# Reading a nanobody interface with a MoaD/ThiS family protein

The target, a MoaD/ThiS family protein from a Deltaproteobacteria bacterium: MKICVKVKVFSQAIPDQVELELEEGSSIETLHSRLKERLSQEGTTPKLNFLANTGSLIILLNGMSIYSLSGWETIVREGDEVSFLPMVAGG

The starting binder, a 120-residue nanobody (VHH): QVQLQESGGGLVQPGGSLRLSCAASGLTSGVNIMSWYRQAPGKERELVATTFLNEPYRQYADSVKGRFTISRDNAKNTVSLQMNSLKPEDTAVYYCNLMRVTDSLLESYWGQGTQVTVSS

Predicted complex (target, then binder):
Amino acid sequence: MKICVKVKVFSQAIPDQVELELEEGSSIETLHSRLKERLSQEGTTPKLNFLANTGSLIILLNGMSIYSLSGWETIVREGDEVSFLPMVAGG
Amino acid sequence: QVQLQESGGGLVQPGGSLRLSCAASGLTSGVNIMSWYRQAPGKERELVATTFLNEPYRQYADSVKGRFTISRDNAKNTVSLQMNSLKPEDTAVYYCNLMRVTDSLLESYWGQGTQVTVSS
């Protein structure tokens, strides 16, 4: 079963928005990997570097930090919104 | 418009304590994240501590864990940084940052900085 999740990547002030199809029961970790795969096909190295530096990411699920949930193992559902933000502003 | 006002910096001996404060005005809806950064001479600016204004999540740099505590007063939109067991290595200009995320925009605002000097 597939679900559709809206993803916002704030590597810049105005986010890139991507819709991902994932298997039902997918985690934030799986979403992160699939997002990197999707963007690698576009050849966008700065966004890939941004996402690869996991220690400098803030990740929100529907506006809430995943560390207030189950962290990287947090399960996403149909219609969820996931945002990736820089921890270091102005990087 | 968003404005940040920092206070609490100063000169202190090693092992001492200081408490920094940052008051934010002009906040609107969205996810608001307040952080303390510091920049020592000849070094890059580094994250010290982060808190969300609307949830309990907090994060600290490894170098300050156990010594520094970030706290917030949501009624006053103020965050504080309690700095205990200060070391000369903590000497830096400390900056307050507000990061605000809305549906279509991430904004970042910086205070002017407050000097913390730890010296015998």

The target site includes strand residues Lys8, Ile58, Leu60, Leu85 and Pro86, helical Tyr67 and Ser68, and loop stretches around Ala13, Gly63 to Ser65, and Met87 to Ala89. Numbering is sequential along each chain and follows no antibody scheme.

All structures and binding effects here, however plausible, are computed rather than measured. Each candidate carries substitutions in the binder and is compared with the reference, the best design so far.

## Candidate 1: Val101Leu

What does a longer side chain do at this CDR3 position?

Prediction: Affinity is about the same, and the reference stays. Val101 lies against target Phe10 and Leu85, whereas leucine keeps only Phe10. The extra carbon brings no apparent benefit on this hydrophobic patch.

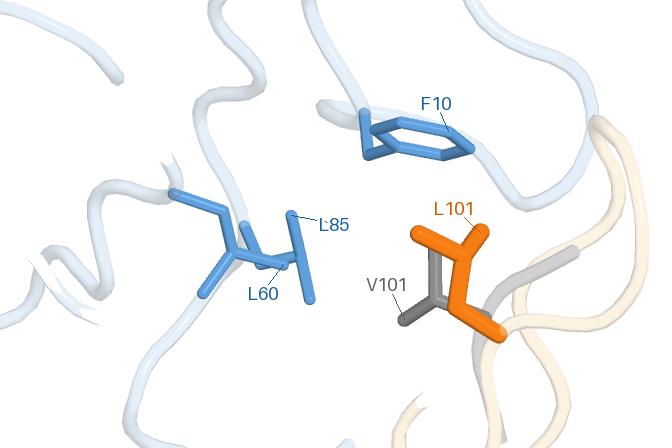
Val101Leu with target Phe10, Leu60 and Leu85; in close-ups, the old side chain is gray, the new one orange and the target blue. Throughout, dashed lines are the polar contacts of just the one model drawn; the text goes by what most predictions agree on, which may be fewer bonds.

## Candidate 2: Leu105Ile

Does it matter where this CDR3 side chain branches?

Prediction: The candidate scores level with the reference and is not kept. Both isomers rest on target Ala13. Elsewhere, binder Asp103 loses its salt bridge to target Lys8, which suggests that this charge pair is not decisive.

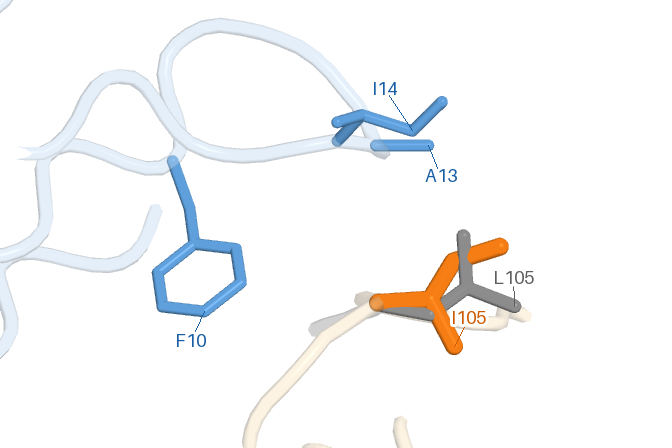
Leu105Ile with target Phe10, Ala13 and Ile14.

## Candidate 3: Met99Phe and Asp103Tyr

How do two aromatic rings fare in CDR3?

Prediction: This is expected to be a far weaker binder, and it is dropped. In the reference, Met99 sits on target Leu85 and Pro86, while Asp103 makes a salt bridge and a backbone hydrogen bond with target Lys8. The candidate cannot be placed reliably on the target, so its contacts offer no explanation, and neither ring can be blamed alone.

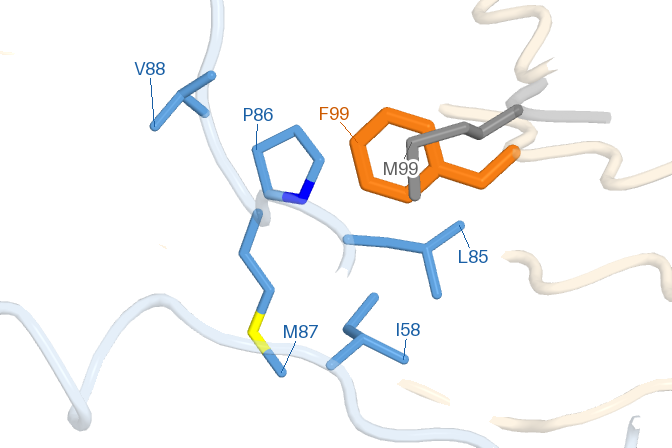
Met99Phe with target Ile58, Leu85, Pro86, Met87 and Val88.

## Candidate 4: Leu105Phe and Ser108Arg

What follows from enlarging these two CDR3 residues?

Prediction: Affinity is essentially unchanged, so neither is adopted. Phe105 gives up leucine's packing on target Ala13 and only grazes Phe10, Ala13 and Pro15. Arg108 settles against target Ala89, which serine merely brushes. The two effects may cancel, or both may be small.

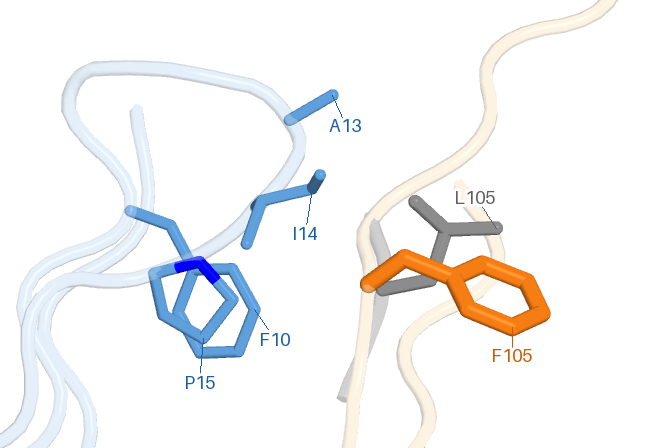
Leu105Phe with target Phe10, Ala13, Ile14 and Pro15.

## Candidate 5: Val31Tyr and Phe52His

What happens with tyrosine in CDR1 and histidine in CDR2?

Prediction: The pair scores below the reference and is set aside. Tyr31 keeps valine's contact with target Leu60 but trades Gly63 for Ser65. Phe52 covers target Ile58, Leu60 and Ser65, while His52 only skims Ile58 and Ser65. A polar ring may suit this greasy surface poorly, though the tyrosine could also be responsible.

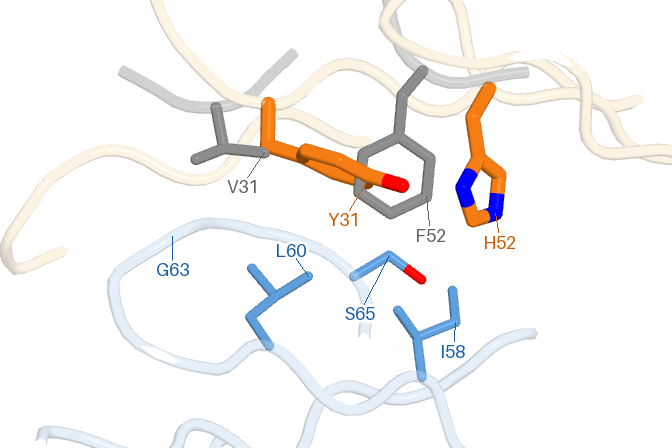
Val31Tyr and Phe52His with target Ile58, Leu60, Gly63 and Ser65.

## Candidate 6: Phe52Met

How does a flexible chain compare with the ring at position 52?

Prediction: Affinity is higher, and this becomes the reference. Of phenylalanine's three target partners, methionine keeps only Ser65 in this model, while binder Tyr57 shifts from target Ser65 onto Ile58. The contacts do not clearly explain the gain. Perhaps methionine stays hydrophobic while giving its neighbor room to settle.

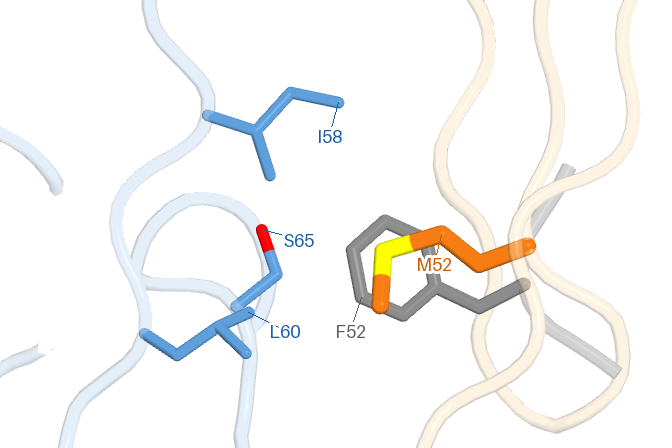
Phe52Met with target Ile58, Leu60 and Ser65.

## Candidate 7: Tyr57His

Can histidine stand in for tyrosine in CDR2?

Prediction: The candidate scores far below the reference, so tyrosine stays. Tyr57 spans target Ile58 and Tyr67, but histidine reaches only Tyr67, and binder Glu55 also loses its packing on target Met64. The smaller, more polar ring probably cannot bridge the two hydrophobic side chains.

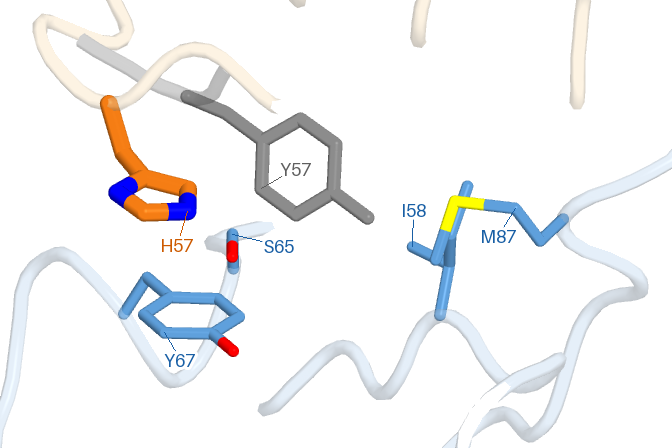
Tyr57His with target Ile58, Ser65, Tyr67 and Met87.

## Candidate 8: Arg58Glu and Met99Arg

What comes of reversing a charge in CDR2 and adding one in CDR3?

Prediction: This is expected to be a stronger binder, and both substitutions enter the reference. Binder Arg58 has no lasting target contact, and Glu58 only brushes target Tyr67. Met99 lies on target Pro86 and Ala89 at this stage. Arg99 keeps Ala89 and adds hydrogen bonds to the backbone of Pro86 and Met87.

Arginine's long chain ends in donors well suited to exposed carbonyls. That makes it the likelier contributor, although this pair cannot separate the two effects.

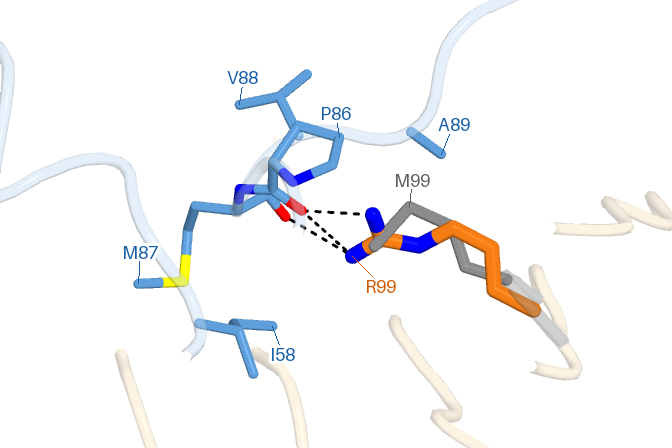
Met99Arg with target Ile58, Pro86, Met87, Val88 and Ala89.

## Candidate 9: Ser104Val

What does a small hydrophobic group do at this point in CDR3?

Prediction: Affinity hardly moves, and serine stays. Both residues make only glancing contact with target Ala13, Ile14 and Pro15, so valine seems to find little surface to bury.

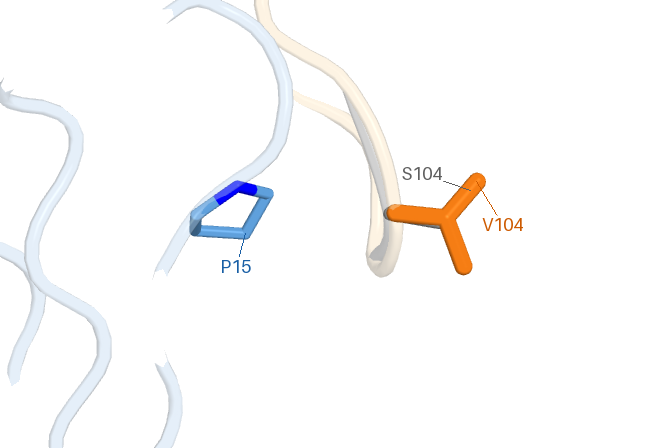
Ser104Val with target Pro15.

## Candidate 10: Ser104Ile

And what about isoleucine, one carbon larger?

Prediction: It scores alongside the reference and is not retained. Isoleucine skims the same three target residues as serine. Position 104 appears to lie at the rim, where added hydrophobicity earns little.

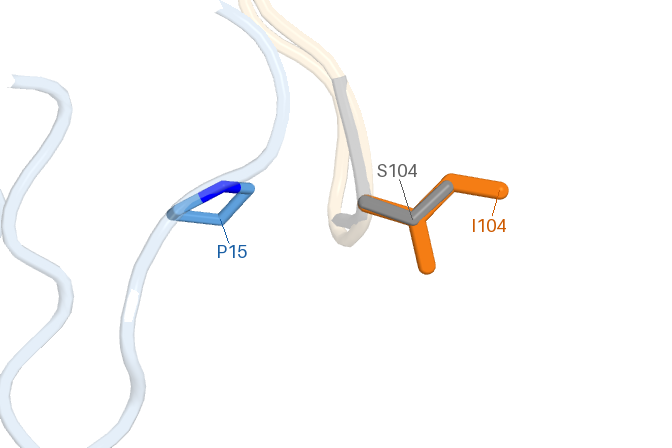
Ser104Ile with target Pro15.

## Candidate 11: Glu58Trp and Asn97Met

How do larger, less polar residues fare at these CDR2 and CDR3 positions?

Prediction: Affinity is lower, and the reference stands. Trp58, like glutamate, scarcely meets target Tyr67. Met97 packs against target Ala89, which asparagine only grazes, but binder Tyr37 and Arg99 both lose their packing there. Methionine may be crowding out useful neighbors, though tryptophan could carry its own cost.

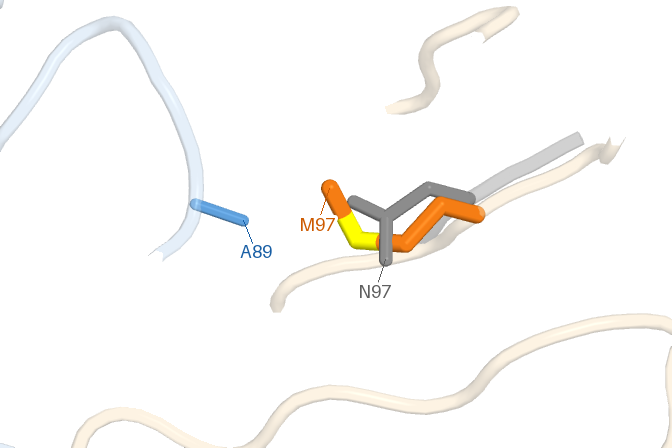
Asn97Met with target Ala89.

## Candidate 12: Val31Thr and Glu55Gln

What happens when CDR1 gains a hydroxyl and CDR2 trades an acid for an amide?

Prediction: The candidate scores above the reference and replaces it. Threonine, shaped much like valine, keeps target Leu60 and turns a packing contact with Gly63 into a hydrogen bond to its backbone. Gln55 gives up glutamate's bond to target Ser68, keeps Met64 and the Ser65 backbone bond, and also bonds to the Gly63 backbone.

Both new side chains can donate hydrogen bonds, which plausibly suits this loop's carbonyls. Their separate contributions are unknown.

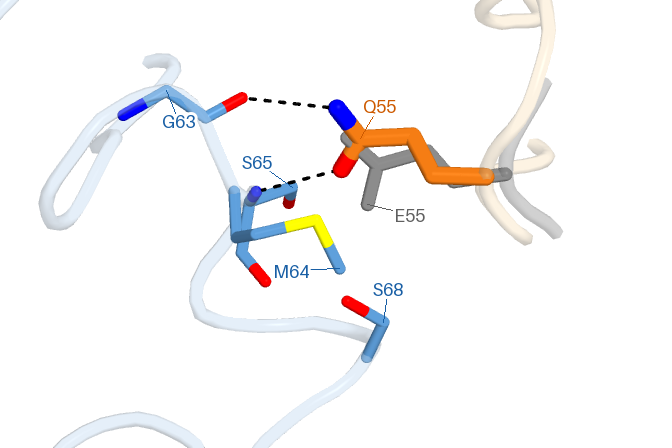
Glu55Gln with target Gly63, Met64, Ser65 and Ser68.

## Candidate 13: Met52Phe and Gln55Asp

How does restoring phenylalanine combine with a short acid in CDR2?

Prediction: A weaker binder is expected, so neither is kept. In the current reference, Met52 touches target Ile58, Leu60 and Ser65. Phe52 misses Ile58, and binder Tyr57 loses it too, echoing the earlier comparison of these residues. Asp55 bonds to target Ser68 and the Ser65 backbone but lacks glutamine's Gly63 bond and Met64 packing. Either substitution could contribute.

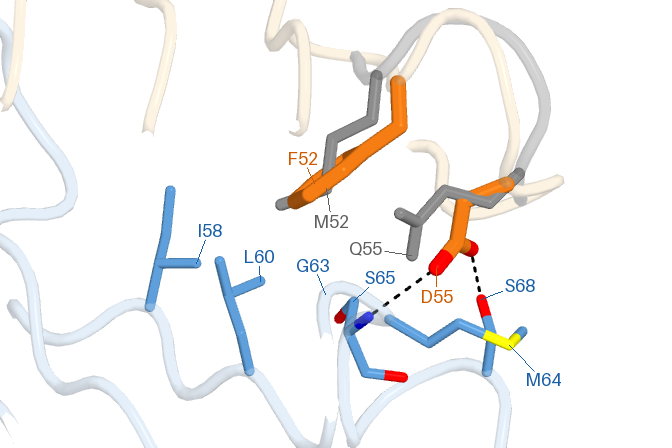
Gln55Asp and Met52Phe with target Ile58, Leu60, Gly63, Met64, Ser65 and Ser68.

## Candidate 14: Arg99Leu

What does a purely hydrophobic side chain do at position 99?

Prediction: Affinity is lower, and arginine remains. Leucine still touches target Ala89 but cannot make the side-chain hydrogen bonds to the Pro86 and Met87 backbone. Nearby, binder Val101 loses target Leu60, and binder Leu106 trades Leu85 for Pro86. This single substitution supports a real role for arginine, probably through its polar tip.

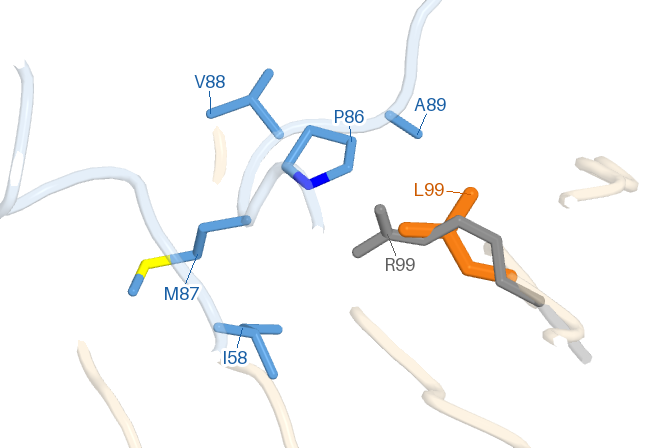
Arg99Leu with target Ile58, Pro86, Met87, Val88 and Ala89.

## Candidate 15: Glu58Thr and Arg99Leu

How does the same leucine behave alongside threonine in CDR2?

Prediction: The pair scores far below the reference and is discarded. Arginine's backbone bonds are gone, and Leu99 now only brushes target Pro86. Binder Met52 and Val101 lose target Leu60, and binder Thr31 loses its Gly63 bond. The steeper drop suggests that Glu58Thr adds a cost, which its own contacts do not explain: both residues merely graze target Tyr67.

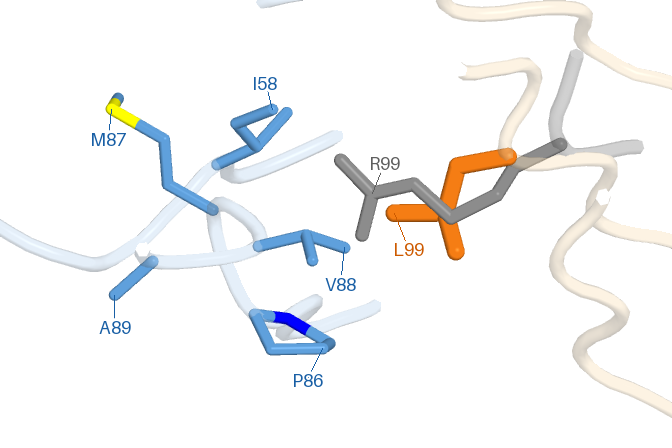
Arg99Leu with target Ile58, Pro86, Met87, Val88 and Ala89.

## Candidate 16: Gln55Tyr and Ser108Thr

What do a ring in CDR2 and an extra methyl group in CDR3 bring?

Prediction: This is expected to be a weaker binder, and the reference holds. Tyr55 lies against target Gly63 and Met64 without glutamine's backbone bonds to Gly63 and Ser65. Thr108, like serine, hardly reaches target Ala89. The lost bonds are the likelier cause, though neither substitution is tried alone.

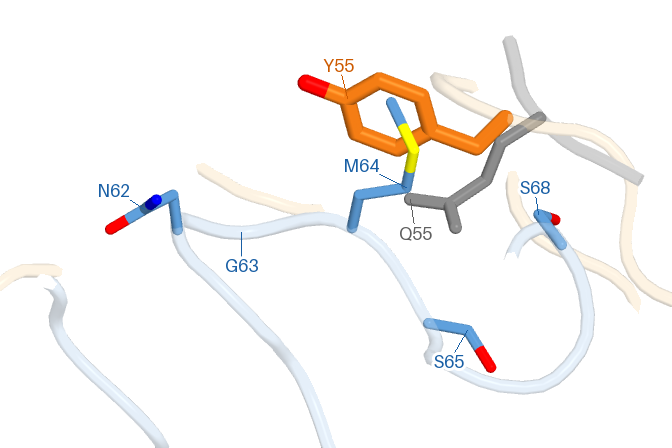
Gln55Tyr with target Asn62, Gly63, Met64, Ser65 and Ser68.

## The final design

The best design overall is candidate 12: QVQLQESGGGLVQPGGSLRLSCAASGLTSGTNIMSWYRQAPGKERELVATTMLNQPYEQYADSVKGRFTISRDNAKNTVSLQMNSLKPEDTAVYYCNLRRVTDSLLESYWGQGTQVTVSS

It carries Val31Thr, Phe52Met, Glu55Gln, Arg58Glu and Met99Arg. Its predicted affinity is far higher than that of the starting nanobody, and its interface is modelled with confidence.

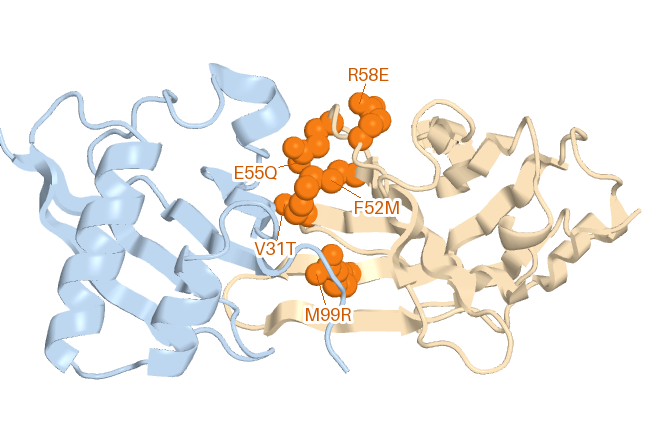
The final complex, with the target pale blue, the binder pale orange and the side chains that differ from the start as orange spheres.

## What this target wants from a binder

The predictions favor hydrophobic cover over target Ile58, Leu60 and Tyr67, with flexible methionine at binder position 52 and a large aromatic ring at 57. Binder Val101 and Leu106 cover a second patch around target Phe10 and Leu85. Binder Ile33 on target Ile58, and framework Tyr37, Leu47 and Trp110 on target Val88 and Ala89, complete much of the packing, but these are never varied.

Along the target's loops, the models favor side chains that donate hydrogen bonds to backbone: binder Arg99 for Pro86 and Met87, Gln55 for Gly63 and Ser65, and Thr31 for Gly63. The support is most direct for Arg99, since the other two arrive together. Binder Glu58 is worth keeping, though its role is unclear.

The predictions argue against histidine at binder position 57 and leucine at 99. They also disfavor, on paired evidence only, rings at 31, 55, 58, 99 or 103, histidine at 52, aspartate at 55 and methionine at 97. The hydrophobic replacements tried at 101, 104 and 105 offer no predicted gain.